# Fitting a nanobody to a helical face of a LysR family regulator

A shallow protein surface poses a chemical problem: a binder must cover its greasy side chains without stranding the polar groups between them. Here the target was a LysR family transcriptional regulator from Enterobacteriaceae, and the site mixed aromatic, aliphatic and charged residues on several helices and nearby loops.

Target sequence: MIDWNDYNYFALIADEGSYSQAALRAGVSKSVLSRRMAALEERLGVRLIQRTTRRLALTAAGEQFAVECRALVAQGERARAVVMAAQGKPTGNAARQRAGIYG

Starting nanobody: QVQLVESGGGLVQAGGSLRLSCVVSGSISGLNVMGWYRQAPGKQRELVAAIFSSGFTIYVDSVKGRFTISKDNAKKTVYLQMNSLKPEDTADYFCNLQIFGYERENVWGQGTQVTVSS

The predicted pose of the binder on its target:
């Protein structure tokens, strides 16, 4: 099974283009994030991330996987926003875009 | 409550084919990932293939070109077409469903045995 956190971690890596920035946003160390992504690739039997100079690069499979990871993460955020709106609370970017008002 | 029921396993000669089915009962709301996993005796359960709500598929290297994952949304069924079967494919095959709604749901089937004789 693909670990739930790995979808989020991979989406952050794809968005940031940097292990350091993705790790910062994820609240984990760069070494933890790197080891988790290596383990993910091993479980999937596919290379998603190529290591080059300082800039992180995705393989073709990695780019496609990033599209899927972003979609899954975004749905979880939208679902949470629906619950929070029913409780009368502001719900981040989705509420901001629809309402035009943000905290 | 979501449940998964696998079928289609059996005994087959090397080089043969089988088609596994996984029927989903209950409500599925939201994006999901369905997968086939297998476990040989004394080994850890490993991914075989996965299919996303979008239709995007992943295959592990050992099955690429031989196995095809597909789904029929109207029948709420996921299939694994297994061609050119090898003795190394002998395992218990499990269907998995991950649903990405308000609460994360992770569901496993009971498994269906595939035995490939040489």
């Amino acid at each position: 099974m693909i670990d739930w956190n790995d979808y989020n971690y991979f989406a952050l890596i794809a968005d940031e283009g940097s292990y350091s920035q993705a790790a910062l946003r994820a609240g984990v160390s760069k070494s933890v994030l790197s080891r988790r992504m290596a383990a993910l690739e091993e479980r999937l039997g596919v290379r998603l991330i190529q290591r080059t100079t300082r800039r992180l690069a995705l393989t073709a499979a990695g780019e496609q996987f990033a599209v899927e990871c972003r979609a899954l993460v975004a749905q979880g955020e939208r679902a949470r926003a629906v619950v929070m709106a029913a409780q009368g609370k502001p719900t981040g970017n989705a509420a901001r875009q629809r309402a035009g008002i943000y905290g | 409550q979501v449940q998964l029921v696998e079928s289609g396993g059996g005994l087959v000669q090397a080089g043969g084919s089988l088609r596994l089915s996984c029927v989903v009962s209950g409500s599925i709301s939201g994006l999901n990932v369905m997968g086939w996993y297998r476990q040989a005796p004394g080994k850890q359960r490993e991914l075989v293939a996965a299919i996303f709500s979008s239709g995007f598929t992943i295959y592990v290297d050992s099955v690429k070109g031989r196995f095809t994952i597909s789904k029929d949304n109207a029948k709420k069924t996921v299939y694994l077409q297994m061609n050119s079967l090898k003795p190394e494919d002998t395992a218990d095959y499990f269907c998995n469903l991950q649903i990405f709604g308000y609460e994360r749901e992770n569901v496993w089937g009971q498994g269906t045995q595939v035995t490939v004789s040489s």

Every structure was modelled, and whether a swap helped, hurt or preserved binding was likewise decided by computation, not measurement. Residues are numbered sequentially along each chain, without an antibody numbering scheme.

At the start, the binder's CDR1 lay against the target's A71, L72 and Q75, and CDR2 covered the area around the target's F65 and E68. CDR3 stretched from the target's N-terminus to V83. Each round altered the best design so far, called the template. Swaps always refer to the binder.

## Round 1: F52E/I58R

In CDR2, F52 rested against the target's Y7, F65, E68 and L72, and I58 against its F65. F52E/I58R was predicted to weaken binding greatly, so the starting design remained the template. The variant could not be placed reliably. Two charges on a largely nonpolar patch, one beside the target's acidic E68, were probably costly to bury.

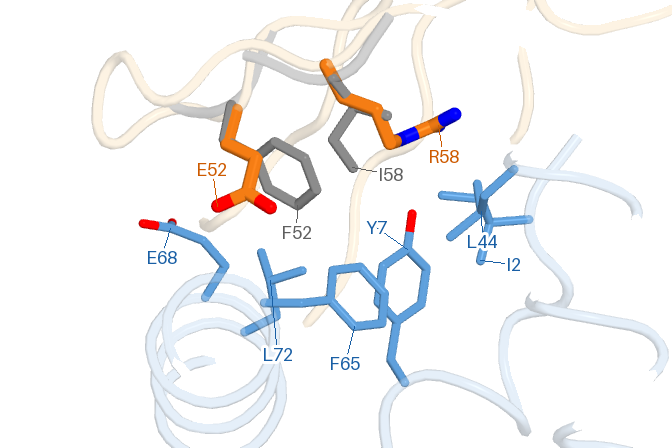
F52E/I58R on the earlier pose near target Y7, F65, E68 and L72, with old side chains gray, new ones orange and target residues blue. Throughout, dashed lines are the polar contacts of just the one model drawn; only those that persist from model to model count as bonds in the text.

## Round 2: L31P/F100G

L31 in CDR1 touched the target's A71, L72 and Q75, and F100 in CDR3 its W4, Y7 and L72. Both made backbone hydrogen bonds to that Q75. After L31P/F100G, the binder was expected to bind tighter, and it became the template.

P31 kept A71 and L72, while G100 only grazed W4 and L72. Elsewhere, binder Y37 gained a hydrogen bond to the target's I2 backbone, binder Q98 settled against Y7, and binder W108 reached M1. Less bulk may have let the binder sit closer to the target's N-terminus, though neither swap was tested alone.

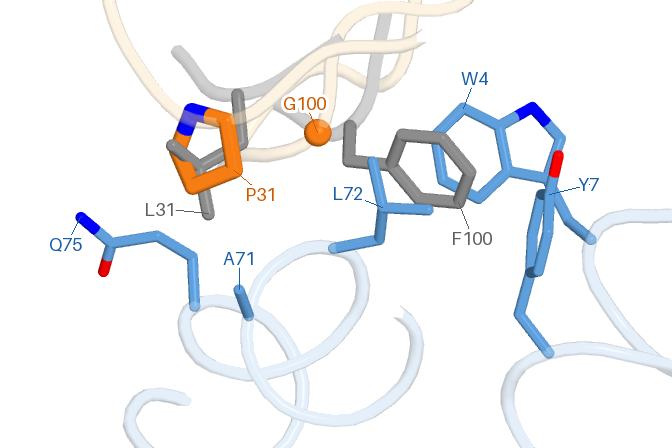
L31P/F100G beside target W4, Y7, A71, L72 and Q75.

## Round 3: Q98M/R104L

In CDR3, Q98 lay against the target's W4 and Y7 and hydrogen-bonded to its Y7 and I2 backbone. R104 touched the target's W4 and V73. With Q98M/R104L applied, predicted binding stayed about flat, and the template stood.

The pose shifted, with M98 contacting D3, W4 and Y7, and L104 keeping W4. The binder's framework gained a salt bridge and hydrogen bonds at the target's R43 and L44, perhaps offsetting the bonds lost with the glutamine.

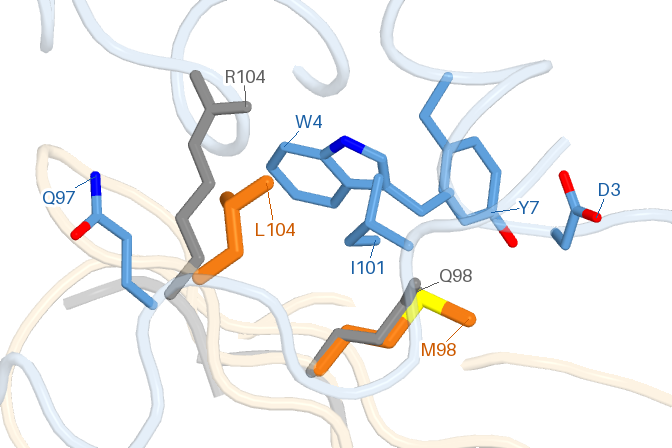
Q98M/R104L near target D3, W4 and Y7, with the old binder laid onto the new pose.

## Round 4: F52H/G100F

F52 now covered the target's F65, E68 and L72, while G100 skimmed its W4 and L72. Swapping in F52H/G100F left a far weaker predicted binder with no dependable pose, and it was dropped. The starting design had accommodated F100, so suspicion fell more on the polar histidine, though the pair could not be separated.

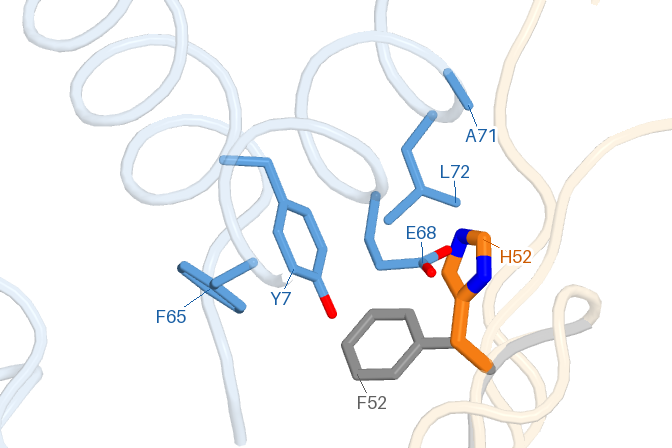
F52H on the earlier pose, near target Y7, F65, E68 and L72.

## Round 5: R104P

R104 leaned on the target's W4 and V73. R104P was computed to weaken binding sharply and was not kept. Proline still touched W4, but the binder lost hydrogen bonds from Y37 to the target's I2 and from K64 to its G45. Proline restricts the backbone, which may have unsettled this version of CDR3.

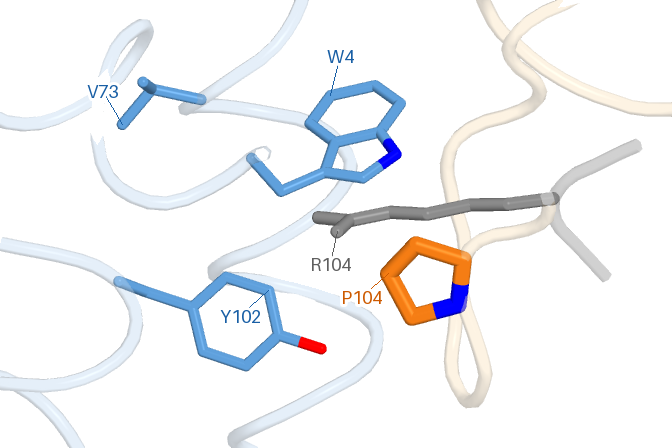
R104P with the target's W4, V73 and Y102.

## Round 6: Q98E

Q98 hydrogen-bonded to the target's I2 backbone and Y7, beside its W4. After Q98E, the binder was predicted to bind far more loosely, and the template was unchanged. No credible pose emerged. Glutamate has nearly glutamine's shape but cannot normally donate a hydrogen bond, and its charge was probably unwelcome against two aromatic rings.

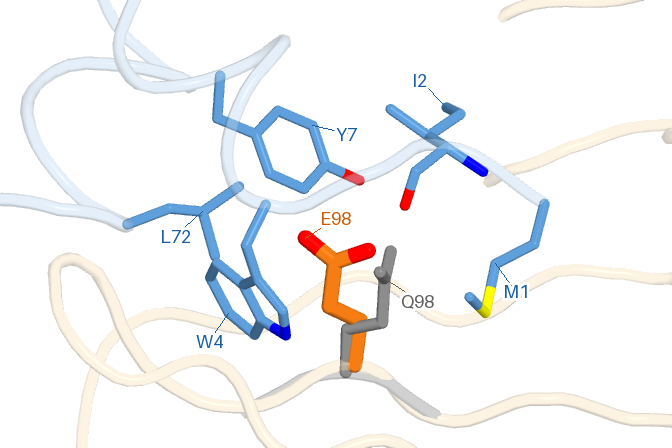
Q98E on the earlier pose, near target I2, W4 and Y7.

## Round 7: Q98E/R104Y

Both Q98 and R104 touched the target's W4, with Q98 also bonding to its I2 and Y7. With Q98E/R104Y, expected binding fell steeply, and the pair was discarded. The model found no settled placement. Q98E alone had done the same, so this showed only that tyrosine offered no rescue.

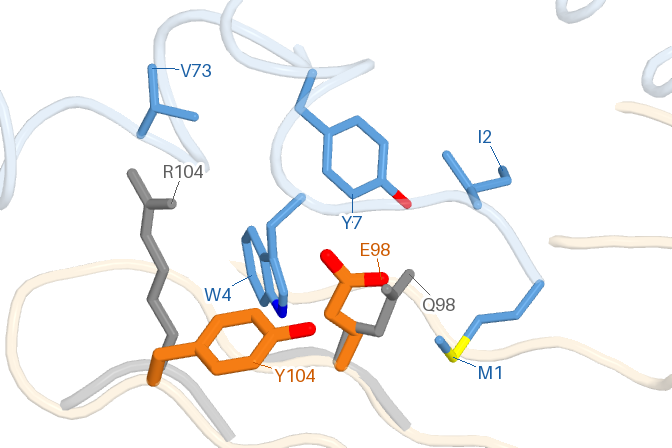
Q98E/R104Y on the earlier pose, near target I2, W4, Y7 and V73.

## Round 8: I58L/G100W

I58 touched the target's L44 and F65, and G100 brushed its W4 and L72. Swapping in I58L/G100W gave a roughly equal predicted binder, which did not replace the template.

In a shifted pose, W100 lay against W4 and L72, and L58 against Y7 and F65. However, binder F52 lost the target's F65, and binder F56 its Q64. A large ring could evidently fit at position 100, apparently by trading away contacts elsewhere.

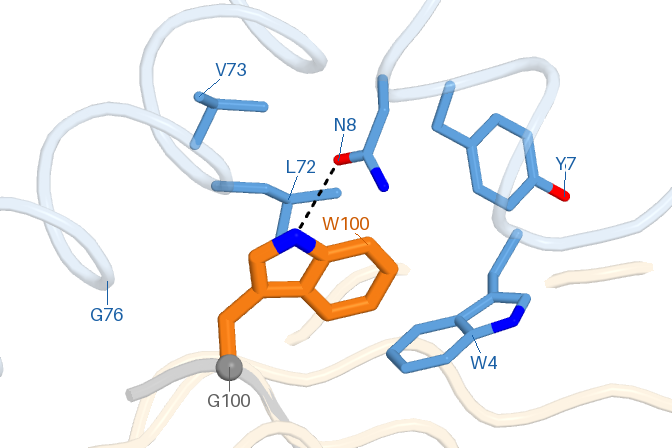
G100W near target W4, Y7 and L72, with the old binder laid onto the new pose.

## Round 9: Q98E/N106T

Q98 bridged the target's I2, W4 and Y7, while N106 in CDR3 made only glancing contact with its M1 and W4. Q98E/N106T was predicted to weaken binding severely and was set aside. The pose was again uncertain. The glutamate was explanation enough, leaving the threonine's effect unknown.

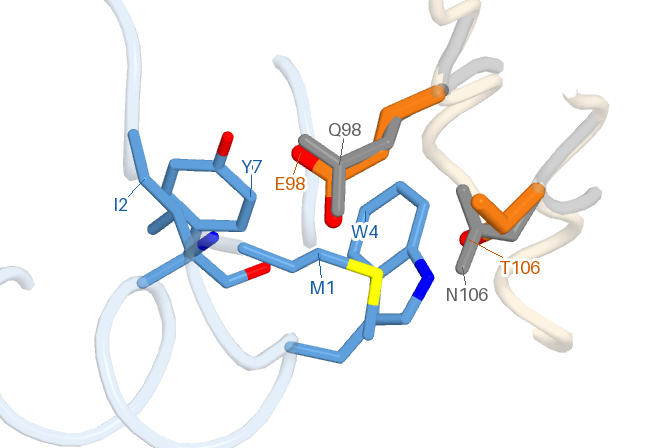
Q98E/N106T on the earlier pose, near target M1, I2, W4 and Y7.

## Round 10: G100H

G100 sat at the edge of the target's W4 and L72. After G100H, the binder was expected to bind much more loosely, so glycine stayed. The variant had no trustworthy pose. Size alone seemed an unlikely cause, since phenylalanine and tryptophan had fitted in other designs. Histidine's polar ring may have suited these nonpolar neighbours poorly.

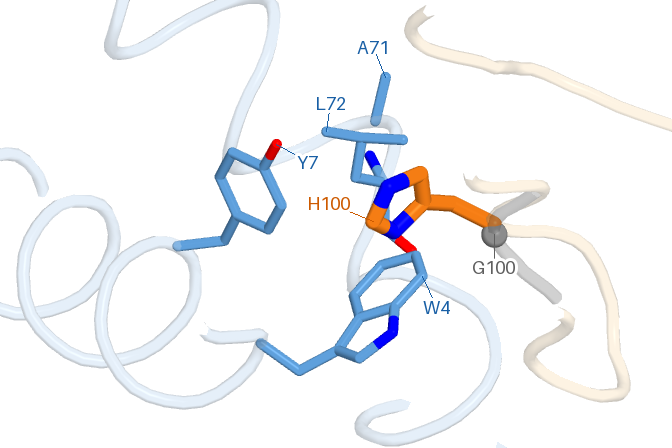
G100H on the earlier pose, near target W4, Y7 and L72.

## Round 11: G101S/R104L

G101 in CDR3 lightly touched the target's L72 and Q75, and R104 its W4 and V73. With G101S/R104L, predicted binding went down, and the template stood.

S101 grazed G76 and A79, while L104 spread over D3, W4 and Y7. Binder Y37 lost its bond to the target's I2, and binder Q98 lost W4. Leucine may have displaced the glutamine, or serine may have reshaped the loop.

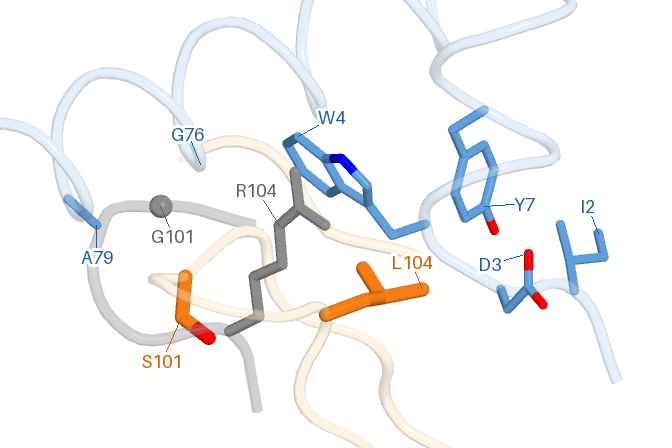
G101S/R104L near target W4, Y7, G76 and A79, with the old binder laid onto the new pose.

## Round 12: Q98L

Q98 still lay against the target's W4 and Y7, with hydrogen bonds to its I2 and Y7. Swapping in Q98L made a stronger predicted binder, which became the template.

Leucine gave up those bonds but kept both rings. In the framework, binder E46 formed a salt bridge with the target's R43, and binder D61 and K64 bonded to the backbone of its R43 and L44. Those framework contacts had also appeared in round 3 without a net gain, so leucine's nonpolar fit against the rings probably mattered too.

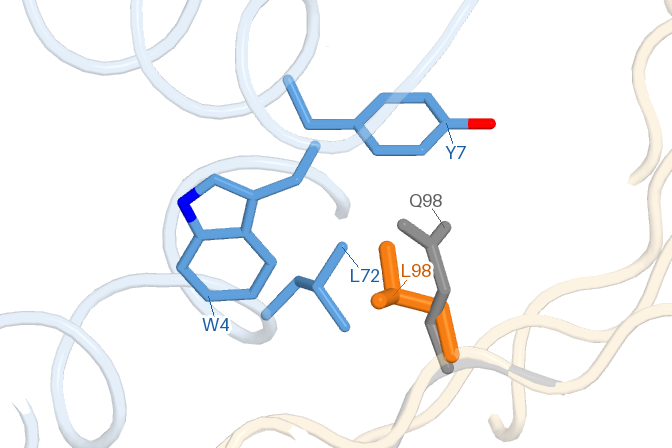
Q98L near target W4, Y7 and L72, with the old binder laid onto the new pose.

## Round 13: S54K/G100H

S54 in CDR2 hydrogen-bonded to the target's E68, and G100 skirted its W4 and L72. S54K/G100H was computed to weaken binding greatly and was dropped. Lysine might in principle pair with E68, but no reliable pose supported that. G100H had already fared badly alone, so the lysine could not be judged.

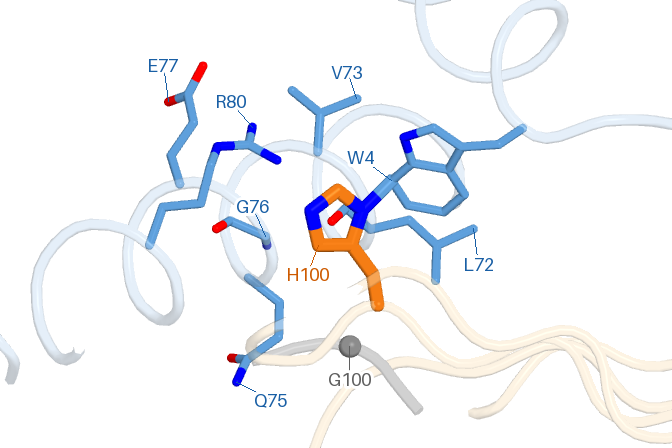
G100H among target W4, L72, Q75 and G76.

## Round 14: F52Y/Y102N

F52 contacted the target's Y7, F65 and E68, and Y102 in CDR3 its A79 and V83. After F52Y/Y102N, the binder was predicted to bind far more loosely, and the template was retained. Its placement was unresolved. The added hydroxyl may have crowded position 52, though asparagine could also have contributed.

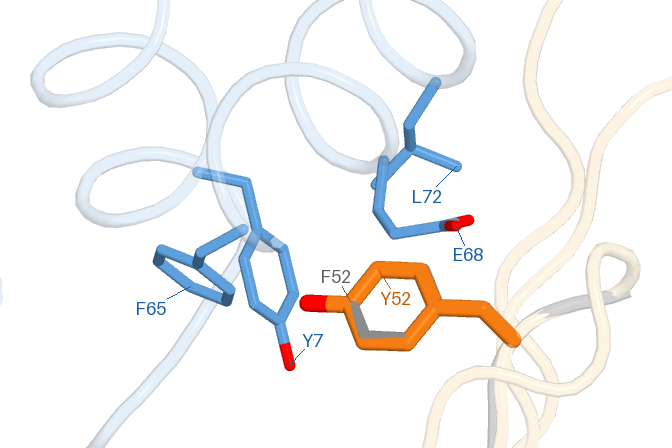
F52Y on the earlier pose, near target Y7, F65, E68 and L72.

## Round 15: P31Y/F52M

P31 touched the target's A71 and L72, and F52 its Y7, F65 and E68. With P31Y/F52M, expected binding dropped steeply, and neither swap was kept.

Y31 added a hydrogen bond to E68 and contact with Q75, and M52 kept all three partners. Binder I58 lost the target's L44, and binder Y102 its V83. These modest changes hardly explained the fall, though flexible methionine may have been a poor substitute for a flat ring.

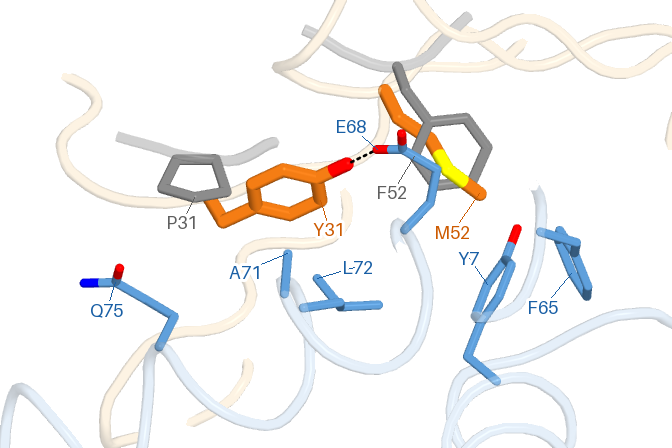
P31Y/F52M beside target Y7, F65, E68, A71, L72 and Q75.

## Round 16: S54H/I58L

S54 bonded to the target's E68, and I58 rested on its L44 and F65. Swapping in S54H/I58L produced a much weaker predicted binder, so the template stood. Yet L58 kept both partners, and binder H54, G55 and F56 all hydrogen-bonded to E68. The contacts did not account for the loss, a reminder that extra hydrogen bonds need not help.

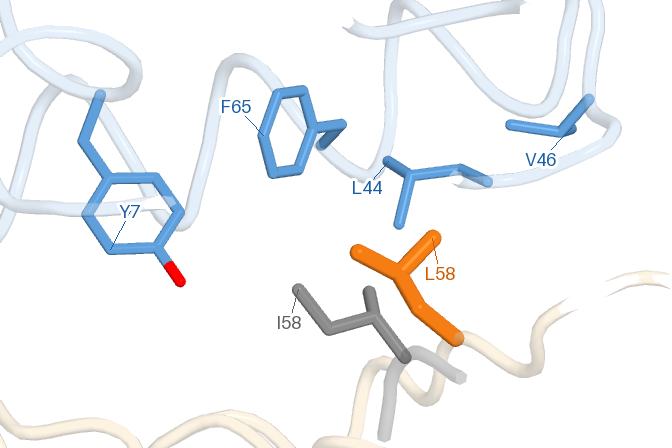
I58L among target Y7, L44, V46 and F65.

## Round 17: F56I/G101N

F56 in CDR2 covered the target's Q64, F65 and E68, while G101 just reached its Q75 and G76. F56I/G101N was predicted to weaken binding markedly and was discarded. The model could not position the variant with confidence. Losing either the ring's broad surface or glycine's flexibility could have been responsible.

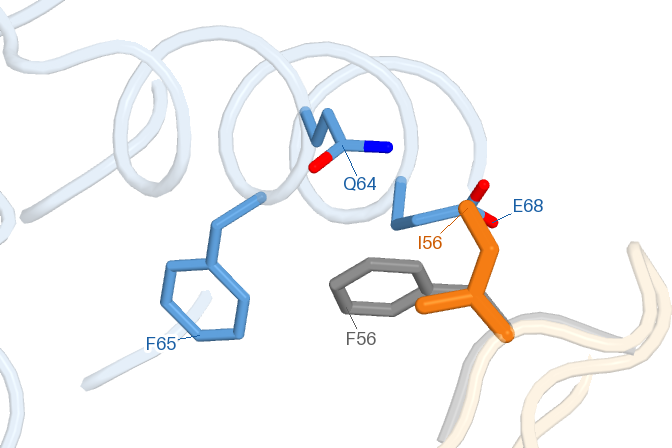
F56I on the earlier pose, near target Q64, F65 and E68.

## Round 18: F56R/I58W

F56 and I58 shared the target's F65, with F56 also on its Q64 and E68, and I58 on its L44. After F56R/I58W, the binder was expected to bind far more loosely, leaving the template unchanged. No convincing pose resulted. A charge and a bulkier ring together probably disrupted the fit around F65.

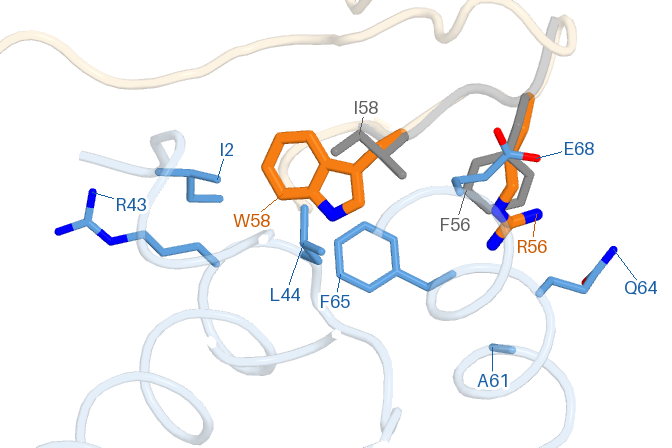
F56R/I58W on the earlier pose, near target L44, Q64, F65 and E68.

## Round 19: Y102E/R104P

Y102 lay against the target's A79 and V83, and R104 against its W4. With Y102E/R104P applied, predicted binding went up, and this became the template.

P104 kept W4, while E102 only brushed Q75, G76 and R80. Glutamate may have benefited from R80's positive charge, but no salt bridge was seen. Since R104P alone had hurt in round 5, its effect apparently depended on context, perhaps E102 or the leucine now at position 98.

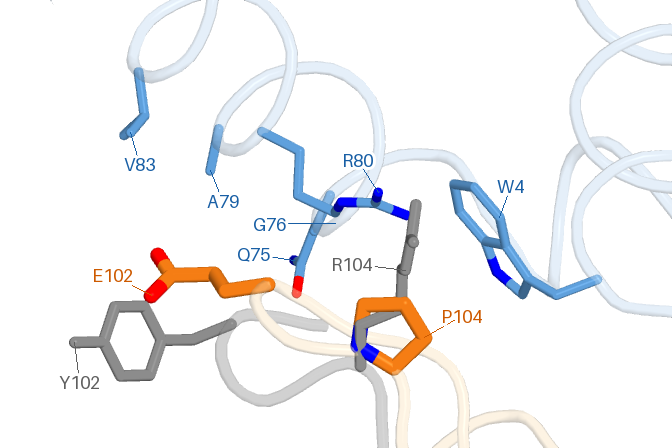
Y102E/R104P near target W4, Q75, G76, A79, R80 and V83.

## What the target wants from a binder

The best design carried L31P/Q98L/F100G/Y102E/R104P. It had a confidently modelled interface and was predicted to bind far better than the start.

Final nanobody: QVQLVESGGGLVQAGGSLRLSCVVSGSISGPNVMGWYRQAPGKQRELVAAIFSSGFTIYVDSVKGRFTISKDNAKKTVYLQMNSLKPEDTADYFCNLLIGGEEPENVWGQGTQVTVSS

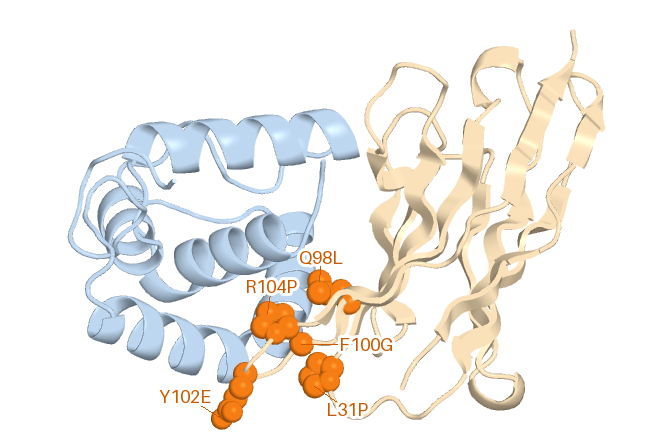
The final complex, with the target pale blue, the binder pale orange and side chains that differ from the start as orange spheres.

The predictions favored nonpolar cover for the target's W4 and Y7, supplied by binder L98 and P104, with leucine the only swap to help on its own. Around the target's F65 they favored the original F52, F56 and I58, with small, polar S54 bonding to the target's E68. Every replacement at these CDR2 positions came paired with another swap, so the individual requirements remained uncertain.

Compact binder P31 and V33 covered the target's A71 and L72. The framework held the edges, with binder Y37, R45 and L47 at the target's M1 and I2, and binder V60, D61 and K64 along its R43 to G45.

The predictions argued most clearly against glutamate at binder position 98 and histidine at 100, and more tentatively against replacing F52 or putting charges over the target's F65. They accepted an acid at peripheral position 102, and favored proline at 104 only alongside L98 and E102.